Supplementary Note: Mutations in a nanobody directed at a bacterial FMN-dependent NADH:quinone oxidoreductase

This note follows a nanobody of 122 residues through successive mutations at its interface with a bacterial FMN-dependent NADH:quinone oxidoreductase. Every structure and every change in binding described here is the output of a computational model; none was observed in an experiment. Residues are numbered sequentially along each chain as shown, not by an antibody scheme.

Target sequence: MTVLLRVDASARIDHSITRLMGDRFVDGWRSGEPYVRLIRRDVGRQPPSLVNEVSISAGFTPAEERTPEMVEALAESVTLIEEVRRADVLVLAAPLYNYGLPASLKAWIDQIVRPGETFSFDLRRGDFPIRSTLSGKSLVVLTSRGEFGFEPGGLRDGWNHLSPHLRTVATRLLGIADEDIHEIASEYQEFGDERHRHSREQALRDASELGSRLATARRARRAQIIGSVTTPTNAQRSTQEQCDAITK

Starting nanobody sequence: QVQLQESGGGSVQAGGSLTLSCAASGYTSSIFAIGWFRQAPGKENEGVAAIIASDGSTTYADSVKGRFTISRDNAKDTVYLRMNSLKPEDTAIYYCASVLSATGPTSDDRYWGQGTQVTVSS

Structure prediction before any mutation:
């Protein structure tokens, strides 16, 4: 049974296109998996605490050596990390605020990325000492933009700092494969014209279709894990290497 | 790329137990699932058990349910297949295999280990 963690970062409750896209995505998923579990985390209404000196120090302190103040400073982080650990799919419904992440979503990221909990650090790995301890999760980004043309080659090419930031966090810190990152955007939100209406309607349809498609793809993948397998490439190679070693 | 190395194979009498290990290394991206497959002489390769990396959920072939248990260590670098109440029919080469992403092609992107022999005597 799939677990979705839905994080809403919009400061608006009413008239929030990203919240509506989130609803359509979950409904689409339920069309393929009716009993999917949903964990809700609304950082737009209840922003996580910002990291500070005590919380950073506590995170680097072995659990058995933490003071009561350190334990309290980490309590929120522990809750948020457990939600992430239980989730198969992270659904981030977040508007583009000032060309980047909403501050509340960044605070959520800072609370869940913890040494010994979501990543390990080892200088023996050379220049890439950080490795995520999470694996196998997917990321879905449902976003909205007041302006438009943020795509490569568009009028605002290079101005979107939300999408590449989340991709780096996902792949480097959350162990999410690049192929398992999906994004839908609604643009023109500030313009109120036909482009705004079309973009909104298309984003809502795309969110529902993505939910249905991912639910179906995940179910098919799980069914194939131990299903019929007729031509394993590495097994054929391994057998040939074994035979070559024997005959030499 | 992912590199998988099986160990723990051997010979045992019927009713005995063995535990196989699969160590995963060398990956540059996520692993979605790791599983065990087996191929008996003259038979096709069949799935035995799998574990989903994101939630730890497990799946078993009907022929091994209640006898075999798949698990993962806390470091999540090693997957185990604990095989109890072994039967002569369980004699096979056992392969570990991994799938890297949740949405890739259903069968084309598996990475396989070299295999380890399990022999169950009457």
């Amino acid at each position: 049974m799939t677990v979705l963690l839905r994080v809403d970062a919009s400061a608006r409750i009413d008239h929030s296109i990203t919240r509506l896209m989130g609803d359509r995505f979950v409904d689409g998923w339920r069309s393929g998996e009716p009993y999917v579990r949903l964990i809700r985390r609304d950082v737009g209404r209840q922003p996580p605490s910002l990291v500070n000196e005590v919380s950073i120090s506590a995170g680097f302190t072995p659990a058995e050596e933490r003071t009561p103040e350190m334990v309290e400073a980490l309590a929120e982080s522990v809750t948020l990390i457990e939600e992430v650990r239980r989730a198969d799919v992270l659904v981030l419904a977040a508007p583009l605020y000032n060309y980047g992440l909403p501050a509340s979503l960044k605070a959520w990221i800072d609370q869940i990325v913890r040494p010994g909990e979501t990543f390990s650090f080892d200088l023996r790995r050379g220049d890439f000492p950080i490795r995520s301890t999470l694996s196998g999760k997917s990321l879905v980004v449902l976003t909205s933009r007041g302006e438009f043309g943020f795509e490569p080659g568009g009028l605002r090419d290079g101005w979107n700092h939300l999408s590449p930031h989340l991709r780096t966090v996902a792949t480097r810190l959350l162990g999410i494969a690049d192929e398992d990152i999906h994004e839908i955007a609604s643009e023109y939100q500030e313009f109120g014209d036909e482009r705004h209406r079309h973009s909104r309607e298309q984003a809502l349809r795309d969110a529902s279709e993505l939910g249905s498609r991912l639910a179906t793809a995940r179910r098919a993948r799980r069914a194939q894990i131990i299903g019929s397998v007729t031509t394993p490439t590495n097994a054929q190679r391994s057998t040939q290497e074994q035979c070559d070693a024997i005959t030499k | 790329q992912v590199q998988l190395q099986e160990s723990g194979g051997g010979s045992v009498q019927a009713g005995g137990s063995l535990t196989l290990s699969c160590a995963a290394s060398g990956y540059t991206s996520s692993i979605f699932a790791i599983g065990w497959f087996r191929q008996a002489p003259g038979k096709e390769n069949e799935g035995v058990a799998a574990i989903i990396a994101s939630d730890g959920s497990t799946t078993y072939a009907d022929s091994v349910k209640g006898r075999f248990t798949i698990s993962r260590d806390n470091a999540k670098d090693t997957v185990y297949l604990r095989m109890n109440s072994l039967k002569p029919e369980d004699t096979a080469i056992y392969y570990c295999a991994s799938v890297l992403s949740a949405t890739g092609p259903t069968s084309d992107d598996r990475y396989w280990g070299q295999g380890t022999q399990v022999t169950v005597s009457s």

The starting design is modelled with all three CDRs on the target. In CDR1, the S30 side chain hydrogen-bonds to the backbone of target G136 and G175, the I31 backbone bonds to S135 and G136, and F32 and A33 lie against a target helix that carries R221 and I225. In CDR2, I52 contacts R222 and I225, S54 hydrogen-bonds to D88, and S57 hydrogen-bonds to R222. In CDR3, T103 bonds to E179 and D180, several backbone groups reach R221, and D109 forms a salt bridge with R221. The target surface is thus a mixture of arginines, a greasy helical strip (I225, I226, V229) and loops with exposed backbone. Each mutant below is compared with the working design, which is replaced only when a mutant is predicted to bind better.

1. The first mutant carries two mutations, F32Y in CDR1 and I52R in CDR2, written F32→Y and I52→R. Predicted affinity decreases sharply, and the working design is unchanged. Before mutation, F32 contacts target R221 and I225, while I52 contacts R222 and I225. The model does not place the mutant reliably, so its new contacts cannot be read. One likely problem is charge: an arginine at position 52 would sit near the target's own R222. The pair alone does not show which mutation is responsible.

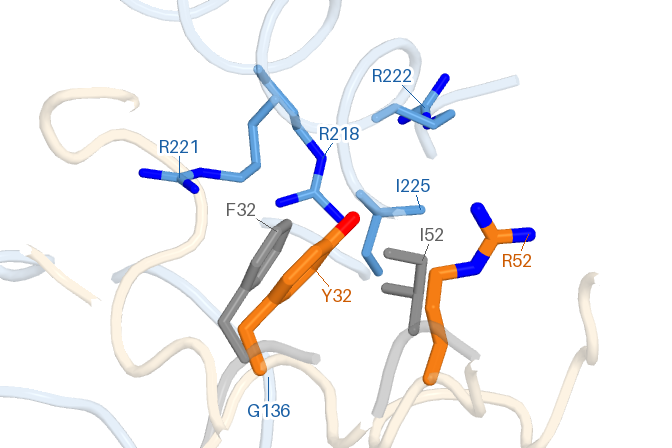
Close-up of F32→Y and I52→R, with the old side chains in gray, the new ones in orange and target residues G136, R218, R221, R222 and I225 in blue. The close-ups each come from a single predicted structure, whose polar contacts are dashed; the text follows the consensus of the predictions, so the two can differ.

2. The next mutant has A50→G, in CDR2. Predicted affinity is essentially unchanged, so the working design stays. A50 rests on target I225; glycine, with no side chain beyond hydrogen, keeps only marginal contact with I225 and I226. The S30 side chain also loses its hydrogen bond to the backbone of G175. Alanine's methyl group is small, which may be why its removal costs so little.

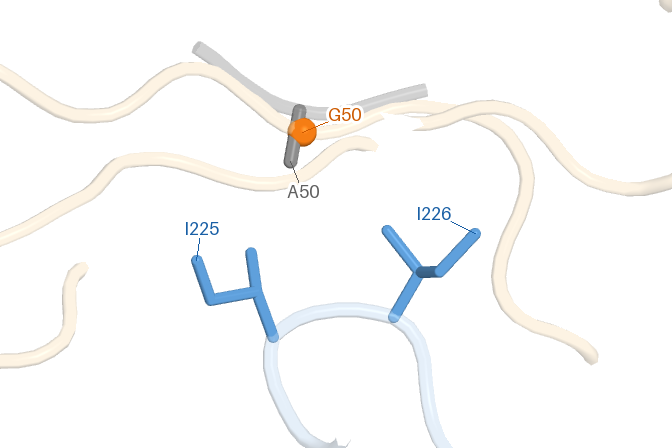
Close-up of A50→G beside target residues I225 and I226.

3. In CDR3, the mutation is A102→Q. Predicted affinity decreases, and the mutation is not kept. The backbone of A102 hydrogen-bonds to target D180, and that bond survives. The glutamine side chain adds hydrogen bonds to S138, R218 and the backbone of G136. On paper this is a richer interface, so the listed contacts do not explain the decrease.

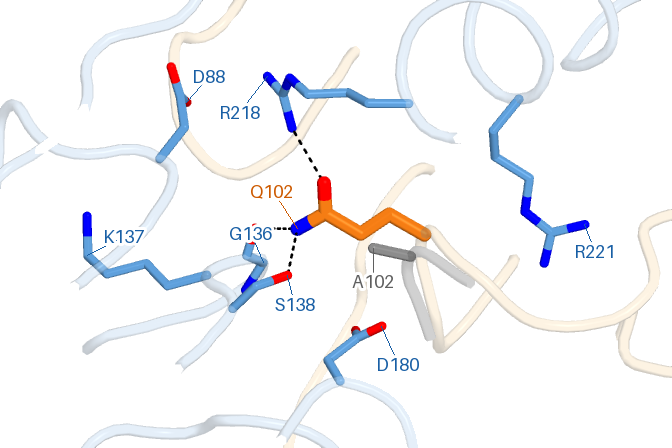
Close-up of A102→Q with target residues including G136, S138, D180 and R218.

4. This mutant tests F32→Y alone. Predicted affinity holds level with that of the working design, which is retained. The tyrosine still lies against target R221, but contact with I225 gives way to contact with G136, and A53 no longer touches S135. Tyrosine keeps the aromatic ring, a plausible reason for its being tolerated. The result also suggests that F32→Y is not, by itself, what harmed the first mutant.

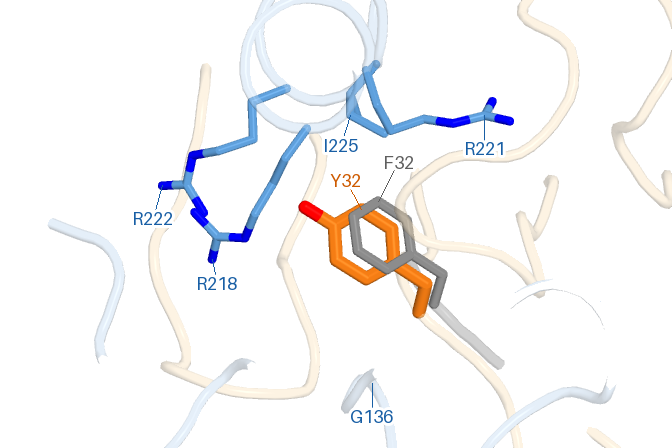
Close-up of F32→Y with target residues including G136, R221 and I225.

5. Two mutations are combined here: I31→Q in CDR1 and S101→L in CDR3. Predicted affinity falls steeply, and neither mutation is carried forward. I31 bonds through its backbone to target S135 and G136, and S101 through its backbone to R221. No reliable placement is available for the mutant. Because the listed bonds come from the backbone rather than the exchanged side chains, they do not explain the loss, nor can it be assigned to either mutation.

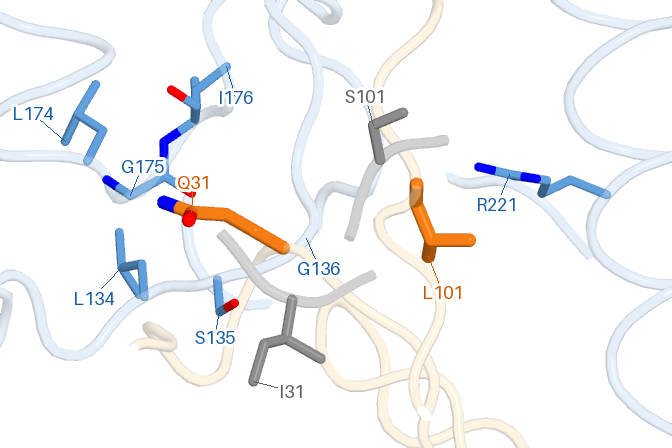
Close-up of I31→Q and S101→L laid onto the earlier design's pose, with target residues including S135, G136, G175 and R221.

6. The mutations F32→L in CDR1 and I52→P in CDR2 are made together. The model predicts a large decrease in affinity, and the working design stands. The original side chains cover R221, R222 and I225 on the target helix; the mutant's own contacts are not reliably modelled. Both replacements are smaller than the residues they replace, so thinner packing on the helix is a possible cause, with the two contributions left unseparated.

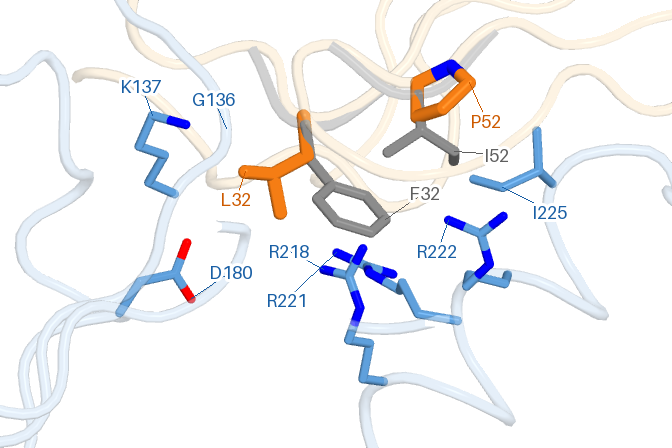
Close-up of F32→L and I52→P laid onto the earlier design's pose, with target residues including R221, R222 and I225.

7. A single CDR3 mutation, S101→G, follows. Predicted affinity decreases, and serine is kept. The backbone bond from position 101 to target R221 persists, and L100 adds another to the same residue. Elsewhere, S29 gains contact with G175 and R72 a hydrogen bond to S135, but S30 loses its bond to the backbone of G175, I31 its backbone bond to S135, and I52 its contact with R222. The cost may therefore lie in these CDR1 and CDR2 losses rather than at the mutated residue.

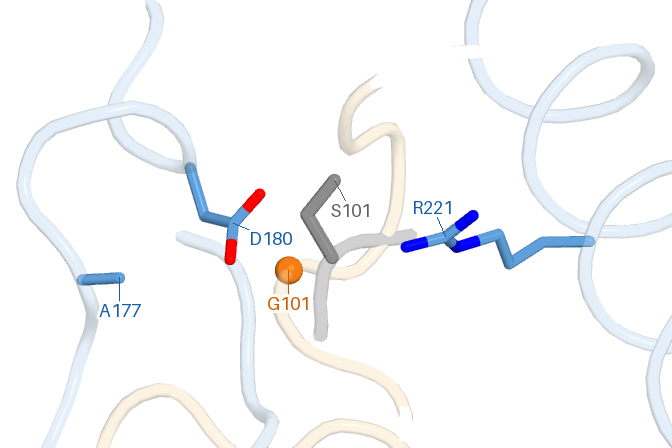
Close-up of S101→G with target residues A177, D180 and R221.

8. D55→S removes a negative charge from CDR2. Predicted affinity decreases sharply, and D55 remains. In the working design, D55 lies against target D88, an uncomfortable pairing of like charges, so relief might be expected from serine. The mutant, however, has no reliably modelled placement. A likely explanation is that D55 also offsets positive charge nearby, since its neighbors I52 and S57 both touch target R222.

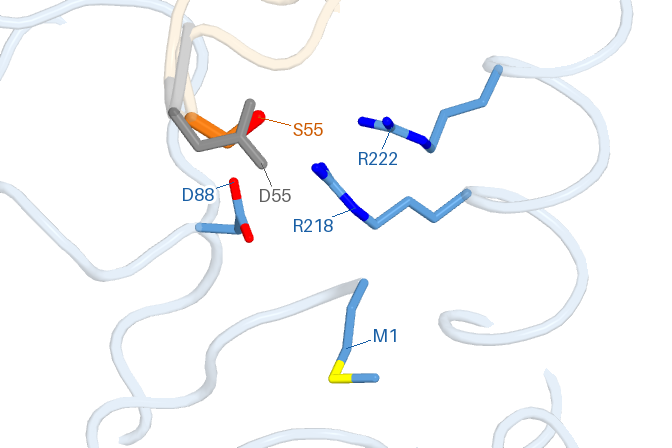
Close-up of D55→S laid onto the earlier design's pose, with target residues M1, D88, R218 and R222.

9. T59→I in CDR2 is paired with P105→F in CDR3. Predicted affinity barely moves, and the working design is kept. I59 contacts target I226 just as T59 does. At position 105, the backbone bond to R221 disappears while the phenylalanine ring settles on L214 and A217; G47 also gains a backbone bond with I226. New hydrophobic contact may roughly offset the lost bond, though the pair does not isolate either mutation.

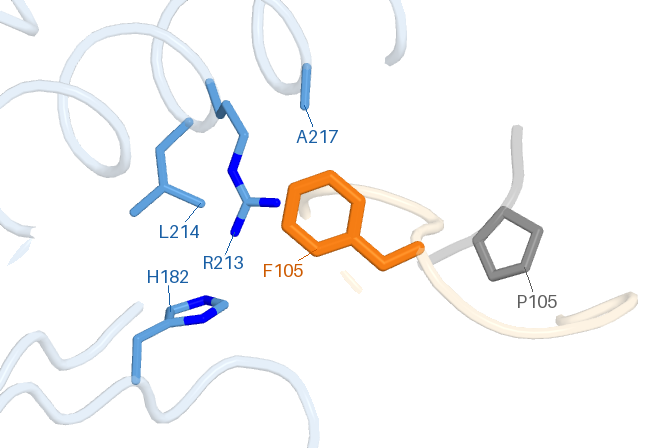
Close-up of P105→F, with the old binder laid onto the new pose and target residues H182, R213, L214 and A217.

10. G104→Q places a longer side chain in CDR3. The prediction is a decrease in affinity, so glycine stays. The backbone bond from position 104 to target R221 is retained, and the glutamine gains contact with E179. Added contact is evidently not enough here; the extra bulk may strain a loop that already fits closely, although the contacts do not show this directly.

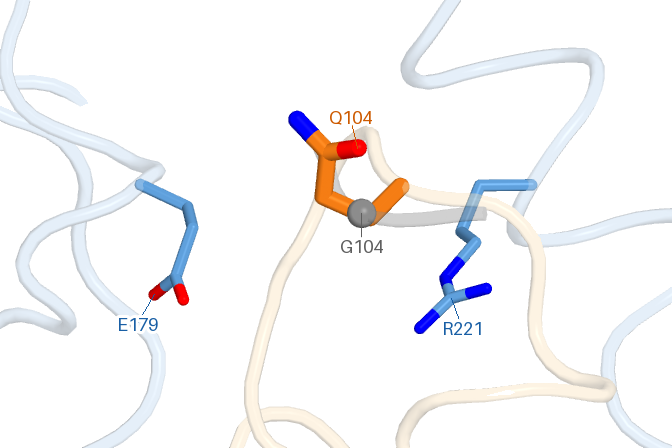
Close-up of G104→Q with target residues E179 and R221.

11. Here I52→R is made alone. Predicted affinity again decreases sharply, and I52 is kept. The isoleucine contacts R222 and I225 on the target; the arginine mutant is not placed reliably. This mutation is therefore sufficient for a large predicted loss without F32→Y, in keeping with the inference that a positive charge is unwelcome beside R222.

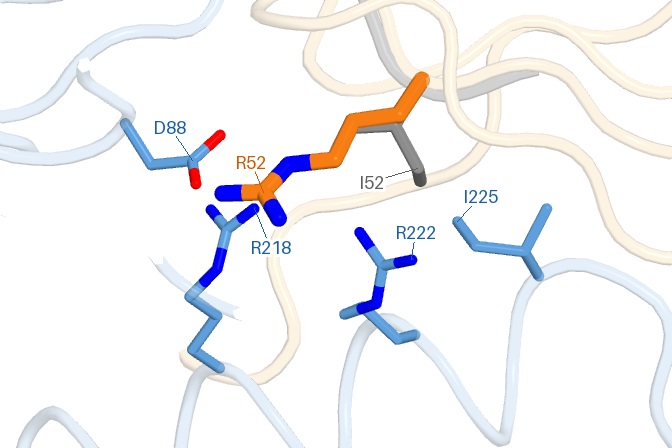
Close-up of I52→R laid onto the earlier design's pose, with target residues D88, R218, R222 and I225.

12. A53→T in CDR2 is combined with T103→S in CDR3. Predicted affinity increases, and this mutant becomes the working design. T53 still contacts target S135. S103 loses the side-chain bond to the backbone of E179 but keeps its bonds to D180 and adds one to H182, while I52 loses contact with R222. Serine keeps the hydroxyl group in a smaller side chain, which may suit this polar pocket, but the benefit cannot be divided between the two mutations.

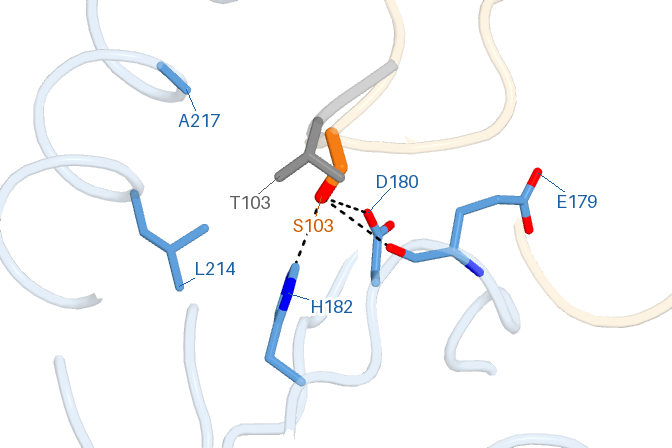
Close-up of T103→S with target residues E179, D180, H182, L214 and A217.

13. S29→I, in CDR1, is added to the new working design. Predicted affinity increases once more, and the mutation is carried forward. Position 29 contacts target T171 both before and after. The pose shifts: I31 gains a backbone bond with G136, I52 contacts R222 again and T59 reaches V229, whereas S103 loses its bond to H182. The larger, hydrophobic isoleucine probably fills more space against T171, and the shifted pose may add to the gain.

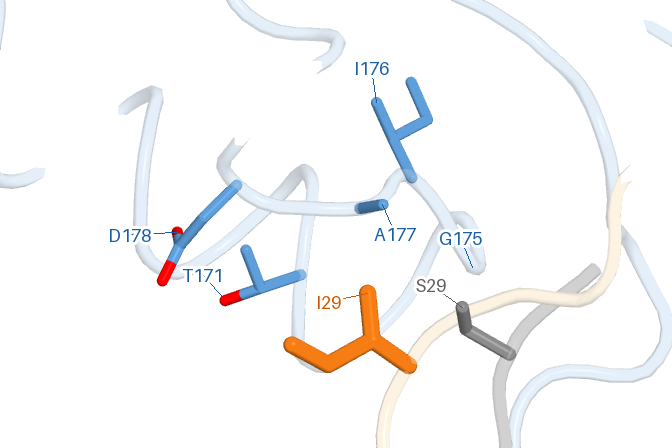
Close-up of S29→I with target residues T171, G175, I176, A177 and D178.

14. S30→N in CDR1 is paired with S103→T in CDR3, the latter restoring the starting residue. Predicted affinity decreases sharply, and both serines stay. N30 still touches G175, I176 and A177 but loses the hydrogen bonds to the backbone of G136 and G175. T103 keeps a bond to D180 and gains contact with L214 and A217, but loses its bond to the backbone of E179 and its own backbone bond to D180. The pose also shifts, and I31 loses its backbone bond to S135. Lost hydrogen bonding in both loops is a reasonable explanation, without a verdict on either mutation alone.

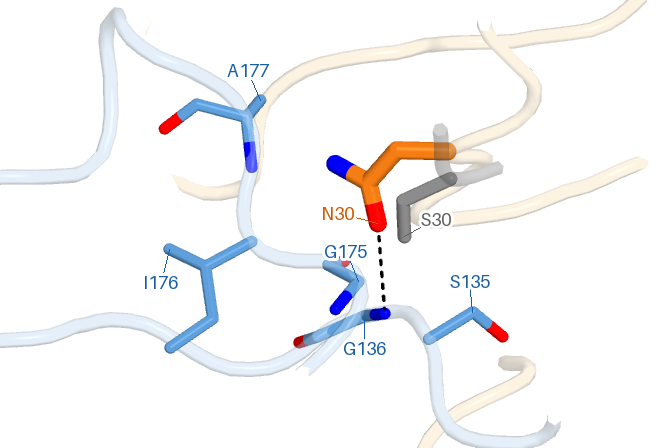
Close-up of S30→N, with the old binder laid onto the new pose and target residues S135, G136, G175, I176 and A177.

15. This mutant joins F32→L in CDR1 to S101→R in CDR3. A steep decrease in affinity is predicted, and the working design is unchanged. F32 there contacts G136, R221 and I225, while S101 touches E179, hydrogen-bonds to D180 and bonds through its backbone to R221. The mutant has no dependable placement. An arginine could be repelled by R221, yet E179 and D180 might attract it, so the cause remains open.

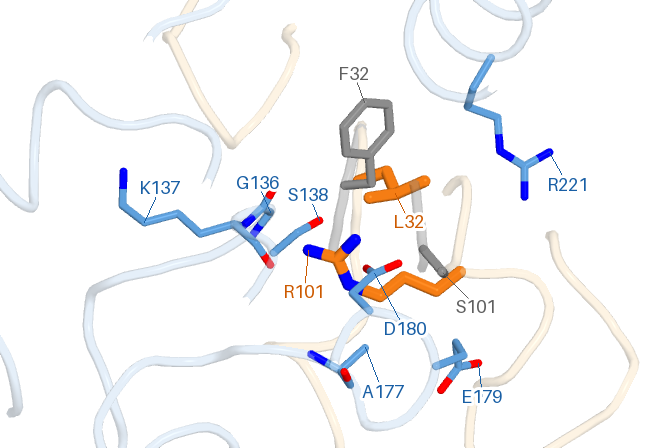
Close-up of F32→L and S101→R laid onto the earlier design's pose, with target residues including G136, E179, D180 and R221.

16. S103→Y puts a large aromatic side chain in CDR3. Predicted affinity drops sharply, and serine is retained. Tyrosine hydrogen-bonds to S138 and touches D180, H182, L214, A217 and R218, but the bonds to E179 and D180 are gone. The pose shifts, and F32 loses G136 while T59 loses V229. The bulk of tyrosine probably displaces the compact polar fit that serine allows.

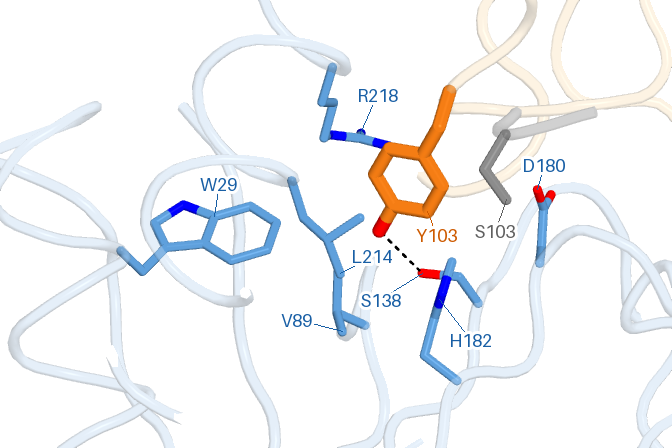
Close-up of S103→Y with target residues including S138, D180, H182, L214 and R218.

The best design overall is the S29→I mutant, which also carries A53→T and T103→S. Its predicted affinity is far higher than that of the starting design, and its modelled interface is held with moderate confidence.

Final nanobody sequence: QVQLQESGGGSVQAGGSLTLSCAASGYTISIFAIGWFRQAPGKENEGVAAIITSDGSTTYADSVKGRFTISRDNAKDTVYLRMNSLKPEDTAIYYCASVLSASGPTSDDRYWGQGTQVTVSS

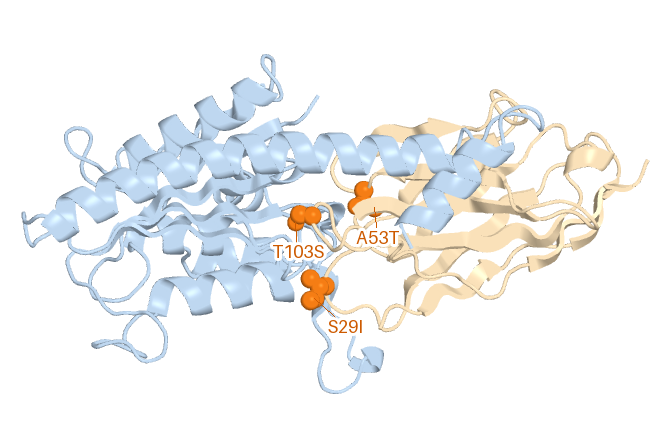
The whole final complex, with the target in pale blue, the binder in pale orange and the side chains that differ from the start as orange spheres.

Taken together, the predictions favor a binder that meets the target's arginines with negative or uncharged groups. D109 pairs with R221, and in the final model D55 forms salt bridges with R218 and R222; replacing D55 with serine is predicted to be costly. Position 52 favors isoleucine over arginine, and proline fares badly there in a paired mutant. Position 32 accepts phenylalanine or tyrosine, while leucine appears only in pairs that lose affinity. At position 30, a small serine that bonds to the loop backbone of G136 and G175 looks preferable to asparagine, though that comparison is also paired. Position 29 favors a hydrophobic side chain against T171.

In CDR3, the predictions favor small residues facing E179 and D180: serine at 101 rather than glycine, alanine at 102, glycine at 104, and serine at 103 rather than tyrosine. Whether serine truly surpasses threonine at 103 is unsettled, because that exchange was always accompanied by another. Positions 50 and 59 appear more forgiving, the latter judged only from a pair. The main things to avoid are positive charge beside R222 and large side chains in the tight CDR3 loop, even when they bring additional contacts.